# Nanobody variants against toxin YoeB

The target was toxin YoeB from the Microgenomates group: MEILPLSEKVKNKIEKQGLRRKFDKQTKLLINNLKHPGLNIELLEPREYGIYSFRIDIKHRALFVFRPDKQAVEILAITLHYR

The starting nanobody, numbered sequentially along its chain, was: EVQLLESGGGEVQPGGSLRLSCAASGFTFSLYVMSWYRQAPGKQREWVSEIAESVLTNYAESVKGRFTISRDNAKNTLYLQMSSLRAEDTAVYYCAKRTRLSGGRVIHHWGQGTLVTVKP

In silico complex, binder last:
Amino acid sequence: MEILPLSEKVKNKIEKQGLRRKFDKQTKLLINNLKHPGLNIELLEPREYGIYSFRIDIKHRALFVFRPDKQAVEILAITLHYR
Amino acid sequence: EVQLLESGGGEVQPGGSLRLSCAASGFTFSLYVMSWYRQAPGKQREWVSEIAESVLTNYAESVKGRFTISRDNAKNTLYLQMSSLRAEDTAVYYCAKRTRLSGGRVIHHWGQGTLVTVKP
């Protein structure tokens, strides 16, 4: 399983927020072990759309989808942890 | 061609158990997120559970602790173990394969469904 090339929006957000190192660490965990407790994967509402999140750090999460047609995941966005 | 065939439905008393099966063909089963949905009479079809990578499972709040989704990738079969059944679980249960189209739109491939009736 791979990570698809990041969009310019996602790359720019990672750079602007200084998240490169933490993001790279978490995506390695994602590829190797979806159950790793440090990921804290959640399935978002509406559940039928199949949009998930994983933790980057205390403030940030990444939104992603599975792409079985490409044997990969696609990162959609970086977002702030909500209350 | 994607084919999904559910089985294992029937009548059961409240508090009872059933195990549903879904035989899948026409795609590489192990690569896809597989789901159970249900549709009660007069209601919209609702999401019940999903399983990704055989290990990442999610459940609707109304079935947590009572239903267990699983899959056997060697047999191309999806399962739903249902226990502590209630009258509100009465529905036609559907196996589903999620397909994400270009642009991010999601469609589902459905089986024919299997009827579960929990008697009052």
């Amino acid at each position: 399983m791979e990570i698809l090339p990041l969009s310019e929006k996602v790359k720019n957000k990672i750079e602007k927020q200084g998240l490169r190192r933490k993001f790279d660490k978490q995506t390695k965990l994602l590829i190797n072990n979806l159950k790793h407790p440090g990921l804290n994967i959640e399935l978002l509402e509406p559940r039928e759309y199949g949009i998930y999140s994983f933790r980057i750090d205390i403030k940030h999460r990444a939104l992603f989808v599975f792409r079985p047609d490409k044997q990969a995941v696609e990162i959609l966005a970086i977002t702030l942890h909500y209350r | 061609e994607v084919q999904l065939l559910e089985s294992g439905g029937g009548e059961v008393q409240p508090g009872g158990s059933l195990r549903l099966s879904c035989a899948a063909s026409g795609f590489t089963f192990s690569l896809y997120v597989m789901s159970w949905y249900r549709q009660a009479p007069g209601k919209q079809r609702e999401w019940v559970s999903e399983i990704a990578e055989s290990v990442l499972t999610n459940y609707a709040e109304s079935v947590k602790g009572r239903f267990t989704i699983s899959r056997d990738n060697a047999k191309n079969t999806l399962y739903l173990q249902m226990s502590s059944l209630r009258a509100e679980d009465t529905a036609v249960y559907y196996c589903a394969k999620r397909t994400r189209l270009s642009g991010g739109r999601v469609i589902h491939h459905w089986g024919q469904g299997t009827l579960v009736t929990v008697k009052p």

Every structure and binding outcome here came from a prediction model, and none was measured.

## 1. Position 98

Replacing the binder's R with H at position 98, in CDR3, gave a far poorer predicted binder. R98 had rested against target G50, which the shorter, mostly neutral histidine may not reach. The model could not place the mutant reliably, and the starting design remained the incumbent.

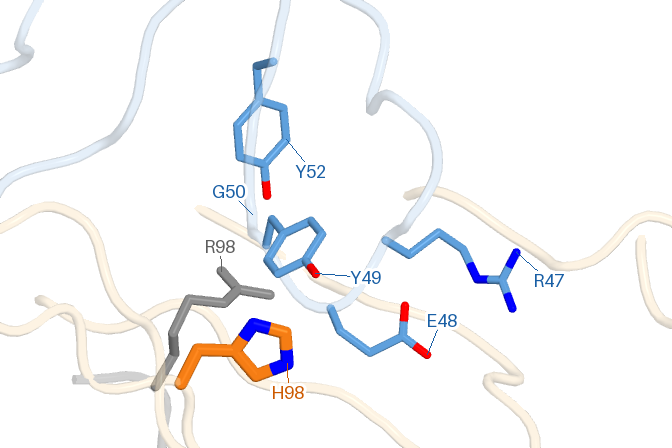
R (gray) to H (orange) at position 98, with target R47, E48, Y49, G50 and Y52 in blue. In every panel, a dashed line is a polar contact in that particular model; the text goes by what most predictions agree on, which may be fewer bonds.

## 2. Positions 32, 52 and 58

Y to P at position 32, A to S at 52 and N to D at 58 together underperformed badly in silico. Y32 in CDR1 had met target P68, while A52 and N58 in CDR2 had met target F66 and L43, respectively. No dependable complex emerged; proline may have distorted CDR1, or added polarity may have suited those hydrophobic partners poorly.

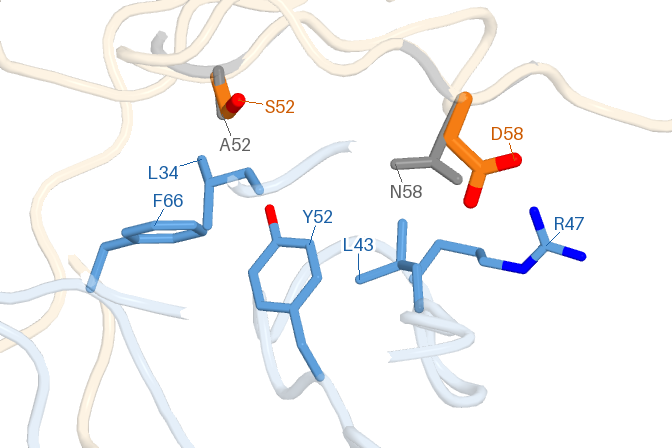
N to D at 58 and A to S at 52, overlaid on the earlier pose near target L43, R47 and F66.

## 3. Position 56

With L to N at position 56, the nanobody was far less likely to bind, by the model. This CDR2 leucine had nestled against target I41, Y52 and F66. The mutant's placement was uncertain, but asparagine is similar in size and polar, suggesting that this patch needed a hydrophobic partner.

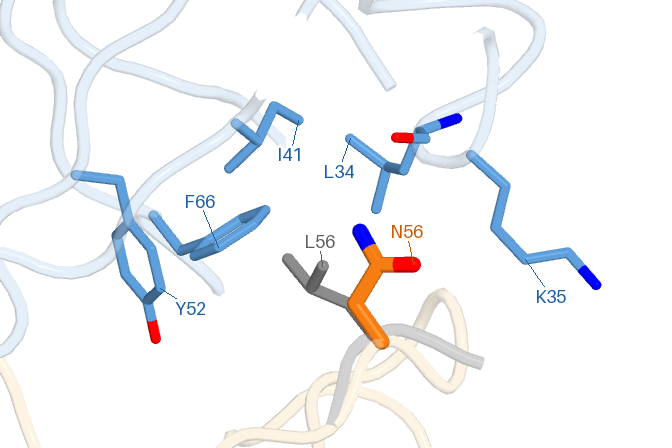
L to N at 56, overlaid on the earlier pose near target I41, Y52 and F66.

## 4. Position 55

V to Q at position 55, in CDR2, was predicted to destabilize the complex severely. Valine had leaned on target K35, perhaps using the lysine's hydrocarbon stem. Glutamine, longer and more polar, may have fitted less well, though there was no reliable structure to confirm this.

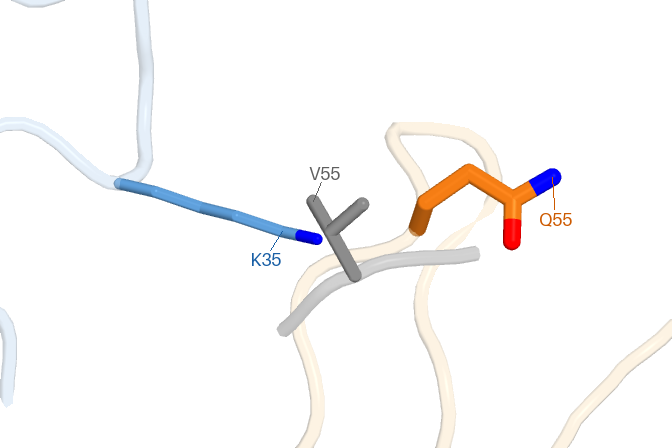
V to Q at 55, beside target K35.

## 5. Positions 50, 52 and 98

Combining E to L at position 50, A to W at 52 and R to H at 98 produced a much poorer predicted binder, with no settled orientation. E50 in CDR2 had touched target L43 and hydrogen-bonded to target Y52. Leucine cannot make that bond, and tryptophan may have crowded target F66, but H98 had already been damaging alone.

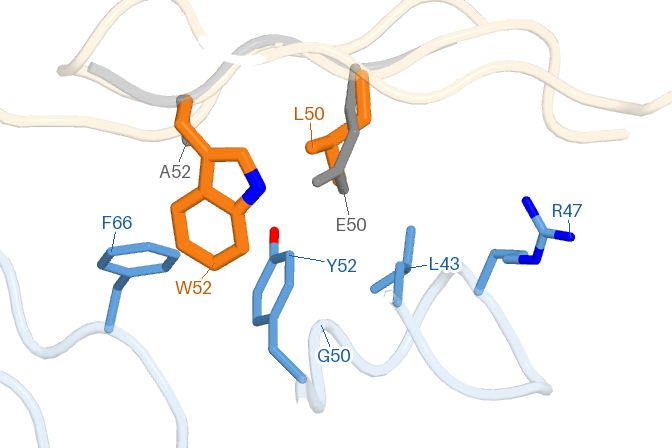
A to W at 52 and E to L at 50, overlaid on the earlier pose near target L43, Y52 and F66.

## 6. Positions 52, 53 and 100

The mutant carrying A to F at position 52, E to I at 53 and R to M at 100 was predicted to bind far more weakly. A52 had contacted target F66, and E53 target L34. R100 in CDR3 had touched target V65 and hydrogen-bonded to the backbone of target Y49 and G50. Methionine's side chain cannot donate such bonds, although without a trustworthy structure no single replacement could be blamed.

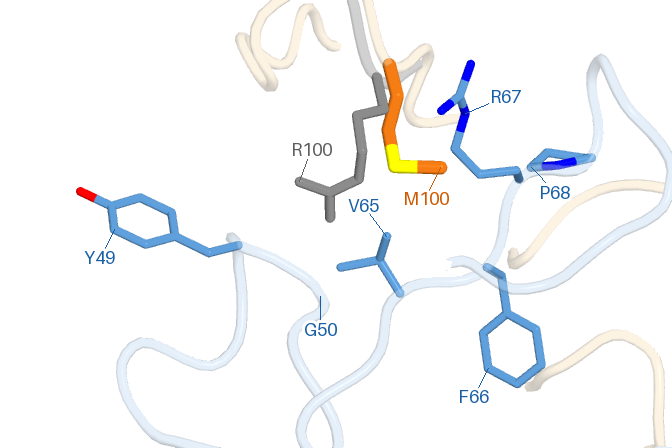
R to M at 100, overlaid on the earlier pose near target Y49, G50 and V65.

## 7. Position 104

G to N at position 104, in CDR3, outperformed the incumbent in silico and was carried forward. Glycine had made no lasting contact, whereas asparagine grazed target I51 and L76. Binder E50 lost its packing against target Y52 but kept the hydrogen bond. The new side chain may have helped by covering some exposed hydrophobic surface.

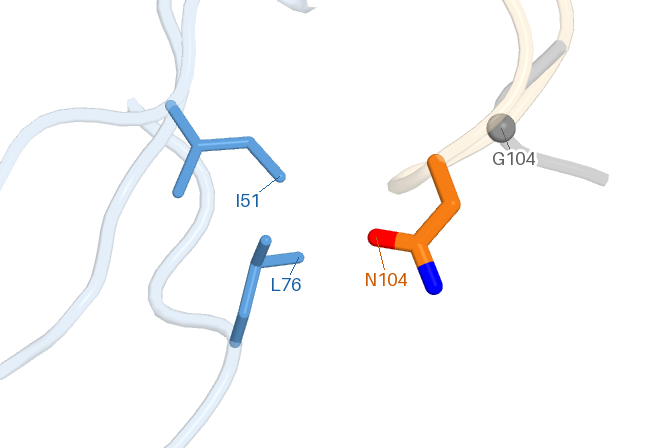
G to N at 104, with target I51 and L76.

## 8. Positions 50, 55 and 103

E to V at position 50, V to Q at 55 and G to W at 103 made binding far less likely, by the model. Valine could not preserve the hydrogen bond to target Y52, and Q55 had fared badly before. G103 in CDR3 had skimmed target V65 and L76, where tryptophan may have lacked room; the mutant's geometry was too uncertain to tell.

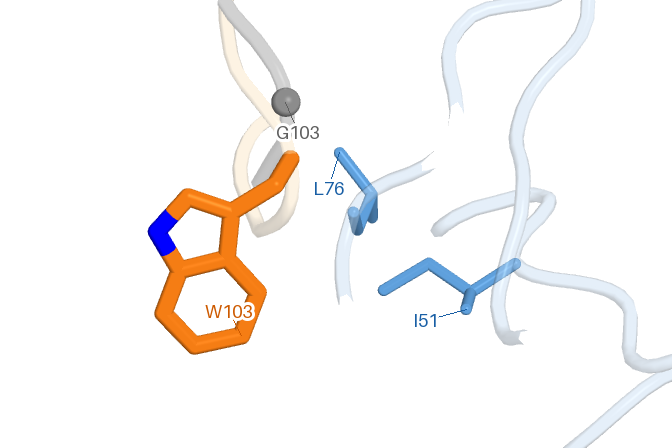
G to W at 103, overlaid on the earlier pose near target I51 and L76.

## 9. Positions 99 and 107

T to E at position 99 and I to K at 107 were jointly predicted to stabilize the complex, and both joined N104 in the incumbent. Neither CDR3 position consistently touched the target before or after, so contacts did not explain the gain. The opposite charges might have steadied the loop.

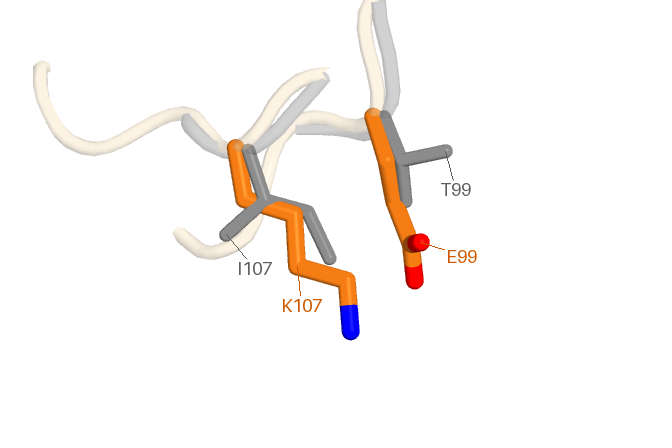
T to E at 99 and I to K at 107, with no target residue close enough to draw.

## 10. Position 58

On its own, N to D at position 58 gave a poorer predicted binder. The residue traded its contact with target L43 for a salt bridge to target R47, and binder Y59 gained a backbone hydrogen bond to that arginine. These attractions apparently did not repay the lost packing or the cost of stripping water from a charge.

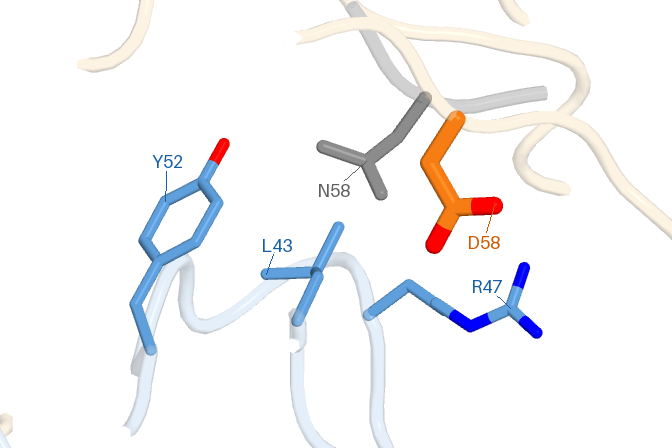
N to D at 58, with target L43, R47 and Y52.

## 11. Position 98

R to A at position 98 was predicted to weaken binding greatly. In the incumbent, R98 had touched target G50 and hydrogen-bonded to the backbone of target E48. Alanine, like histidine earlier, left the model without a convincing complex, suggesting that arginine's reach and hydrogen-bond donors mattered.

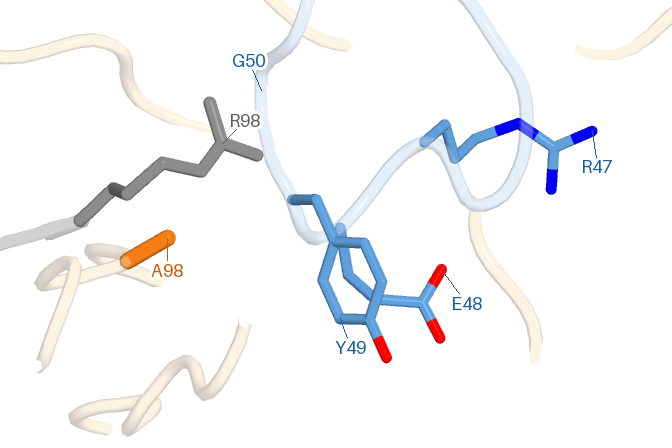
R to A at 98, with target R47, E48, Y49 and G50.

## 12. Positions 50, 59 and 106

A mutant with E to M at position 50, Y to E at 59 and V to I at 106 underperformed by a wide margin in silico. It also docked differently. Position 50 left target L43 and Y52 for Y49 and I51, while position 106, in CDR3, left target Y49 for E45 and P46. Position 59 made no steady contact either way. Losing the hydrogen bond to target Y52 may have contributed to the shift.

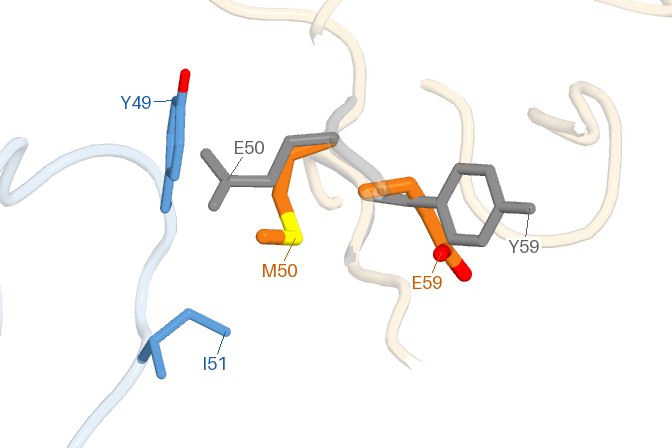
E to M at 50 and Y to E at 59, with the old binder overlaid on the new pose near target Y49 and I51.

## 13. Positions 52 and 55

A to T at position 52 with V to W at 55 was predicted to destabilize the complex sharply. A52 had sat against target F66, and V55 against target L34 and K35. Both replacements added bulk, so crowding around CDR2 was plausible, though the model found no dependable arrangement.

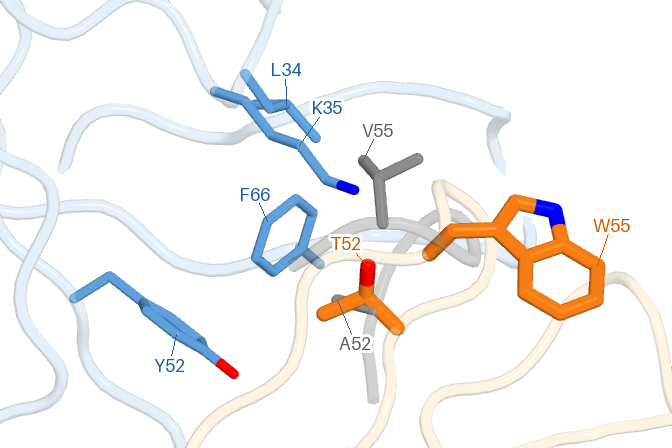
A to T at 52 and V to W at 55, with target L34, K35, Y52 and F66.

## 14. Positions 31, 98 and 108

By the model, binding was much less likely after L to D at position 31, R to Q at 98 and H to I at 108. L31 in CDR1 had contacted target Q71, while R98 and H108 had both engaged target E48. The mutant could not be positioned reliably. Losing R98 may have sufficed, given the earlier single replacements.

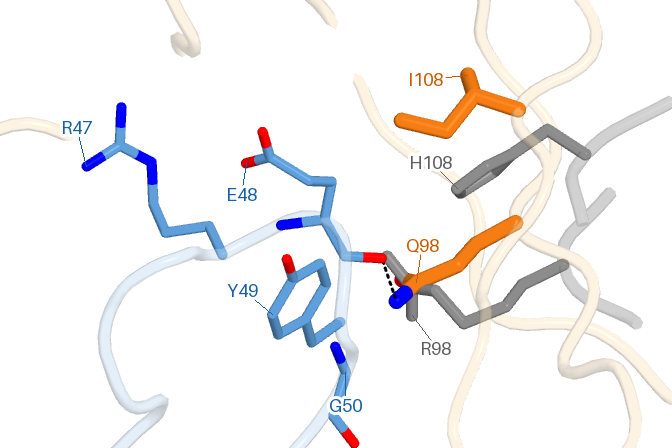
R to Q at 98 and H to I at 108, with target R47, E48, Y49 and G50.

## 15. Positions 100 and 103

R to V at position 100 plus G to N at 103 yielded a far poorer predicted binder of uncertain placement. R100 had bonded to the target backbone at Y49 and G50 and lain against target V65 and R67; G103 had brushed target V65, E74 and L76. Valine lacks arginine's length and donors, a plausible cause that could not be separated from the second replacement.

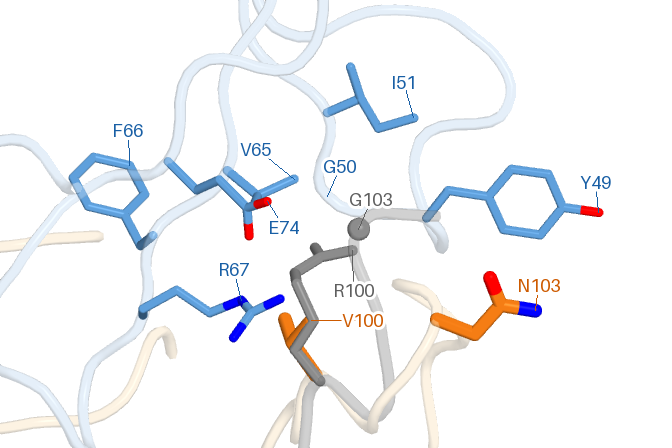
R to V at 100 and G to N at 103, with target Y49, G50, V65, R67 and E74.

## 16. Positions 31, 55 and 106

L to F at position 31, V to A at 55 and V to Y at 106 underperformed heavily in silico. The original residues had met target Q71, L34 with K35, and Y49, respectively. No clear binding mode remained. Alanine may have left a gap, or the aromatic rings may have been too large.

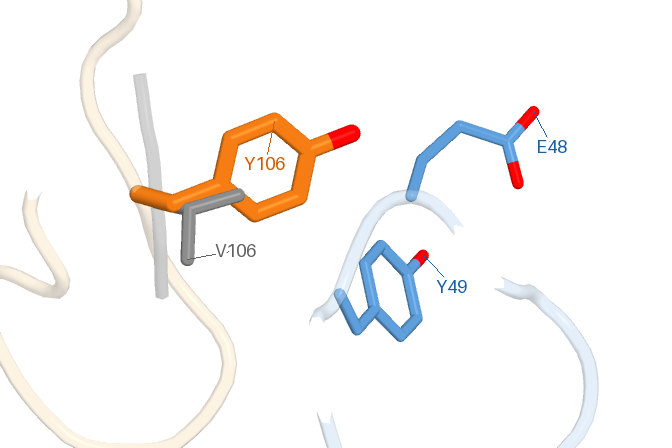
V to Y at 106, with target E48 and Y49.

## 17. Positions 56 and 103

With L to Y at position 56 and G to F at 103, the nanobody was predicted to bind much more weakly. Y56 still touched target I41 and Y52 and added a hydrogen bond to the I41 backbone, but lost target L34 and F66. F103 pressed against target L76, while binder R100 lost contact with target R67. The losses apparently outweighed the gains.

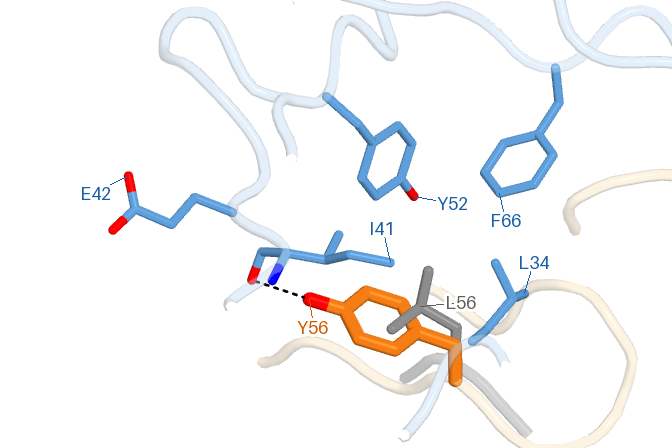
L to Y at 56, with target L34, I41, Y52 and F66.

## 18. Positions 32, 54 and 104

Y to A at position 32, S to N at 54 and N to I at 104 gave a mutant predicted to bind more tightly, which became the incumbent. I104 settled against target I51, which asparagine had only grazed. A32 gave up target P68, and position 54 still made no steady contact. Binder V33 and R98 also lost their packing against target F66 and G50, respectively. The hydrophobic match at 104 was a plausible source of the gain, but was not tested alone.

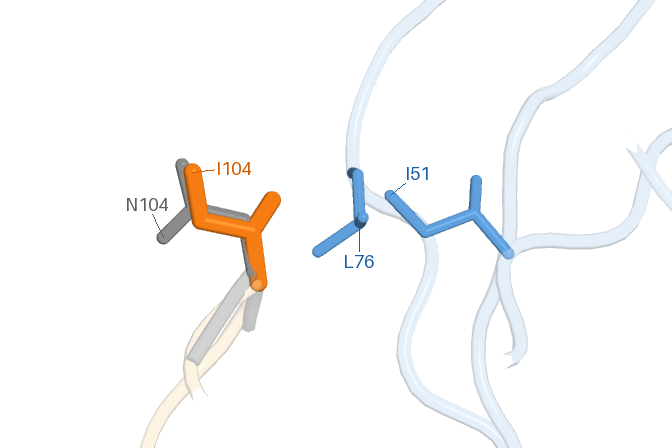
N to I at 104, with target I51 and L76.

## What the target wants from a binder

Mutant 18 was the best overall and a far better predicted binder than the start. It carried A32, N54, E99, I104 and K107: EVQLLESGGGEVQPGGSLRLSCAASGFTFSLAVMSWYRQAPGKQREWVSEIAENVLTNYAESVKGRFTISRDNAKNTLYLQMSSLRAEDTAVYYCAKRERLSGIRVKHHWGQGTLVTVKP

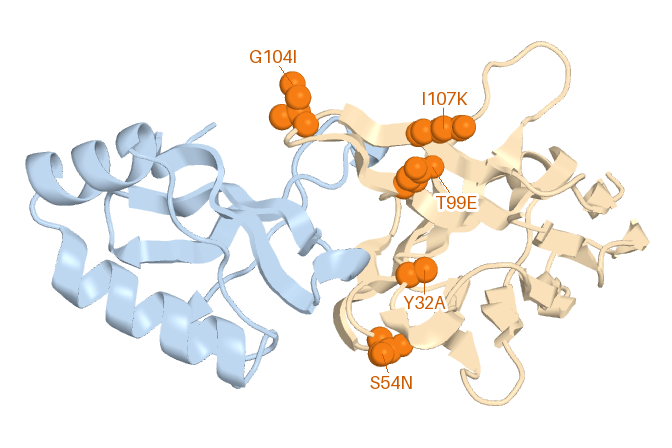
The final complex, with the target pale blue, the binder pale orange and side chains that differ from the start as orange spheres.

In CDR2, the predictions favored compact hydrophobic side chains: leucine at 56 against target I41, Y52 and F66, and valine at 55 against target K35. They preferred asparagine to aspartate at 58, beside target L43. Glutamate at 50, bonding to target Y52, and a small alanine at 52 also appeared preferable, although both were only replaced in combinations.

In CDR3, they favored arginines at 98 and 100 that reached the target backbone from E48 to G50, with firmer evidence for 98. Binder I104, V106 and H108 covered target I51, Y49 and E48, respectively. Framework Y37 and W47, never varied, added contacts with target E48, L43 and R47 in the confidently modelled final interface.

The predictions argued against shortening R98, putting polar amides at 55 or 56 and, less certainly, adding bulk at 52 or 103. They also disfavored mutants that gained a salt bridge or hydrogen bond at the expense of hydrophobic contacts.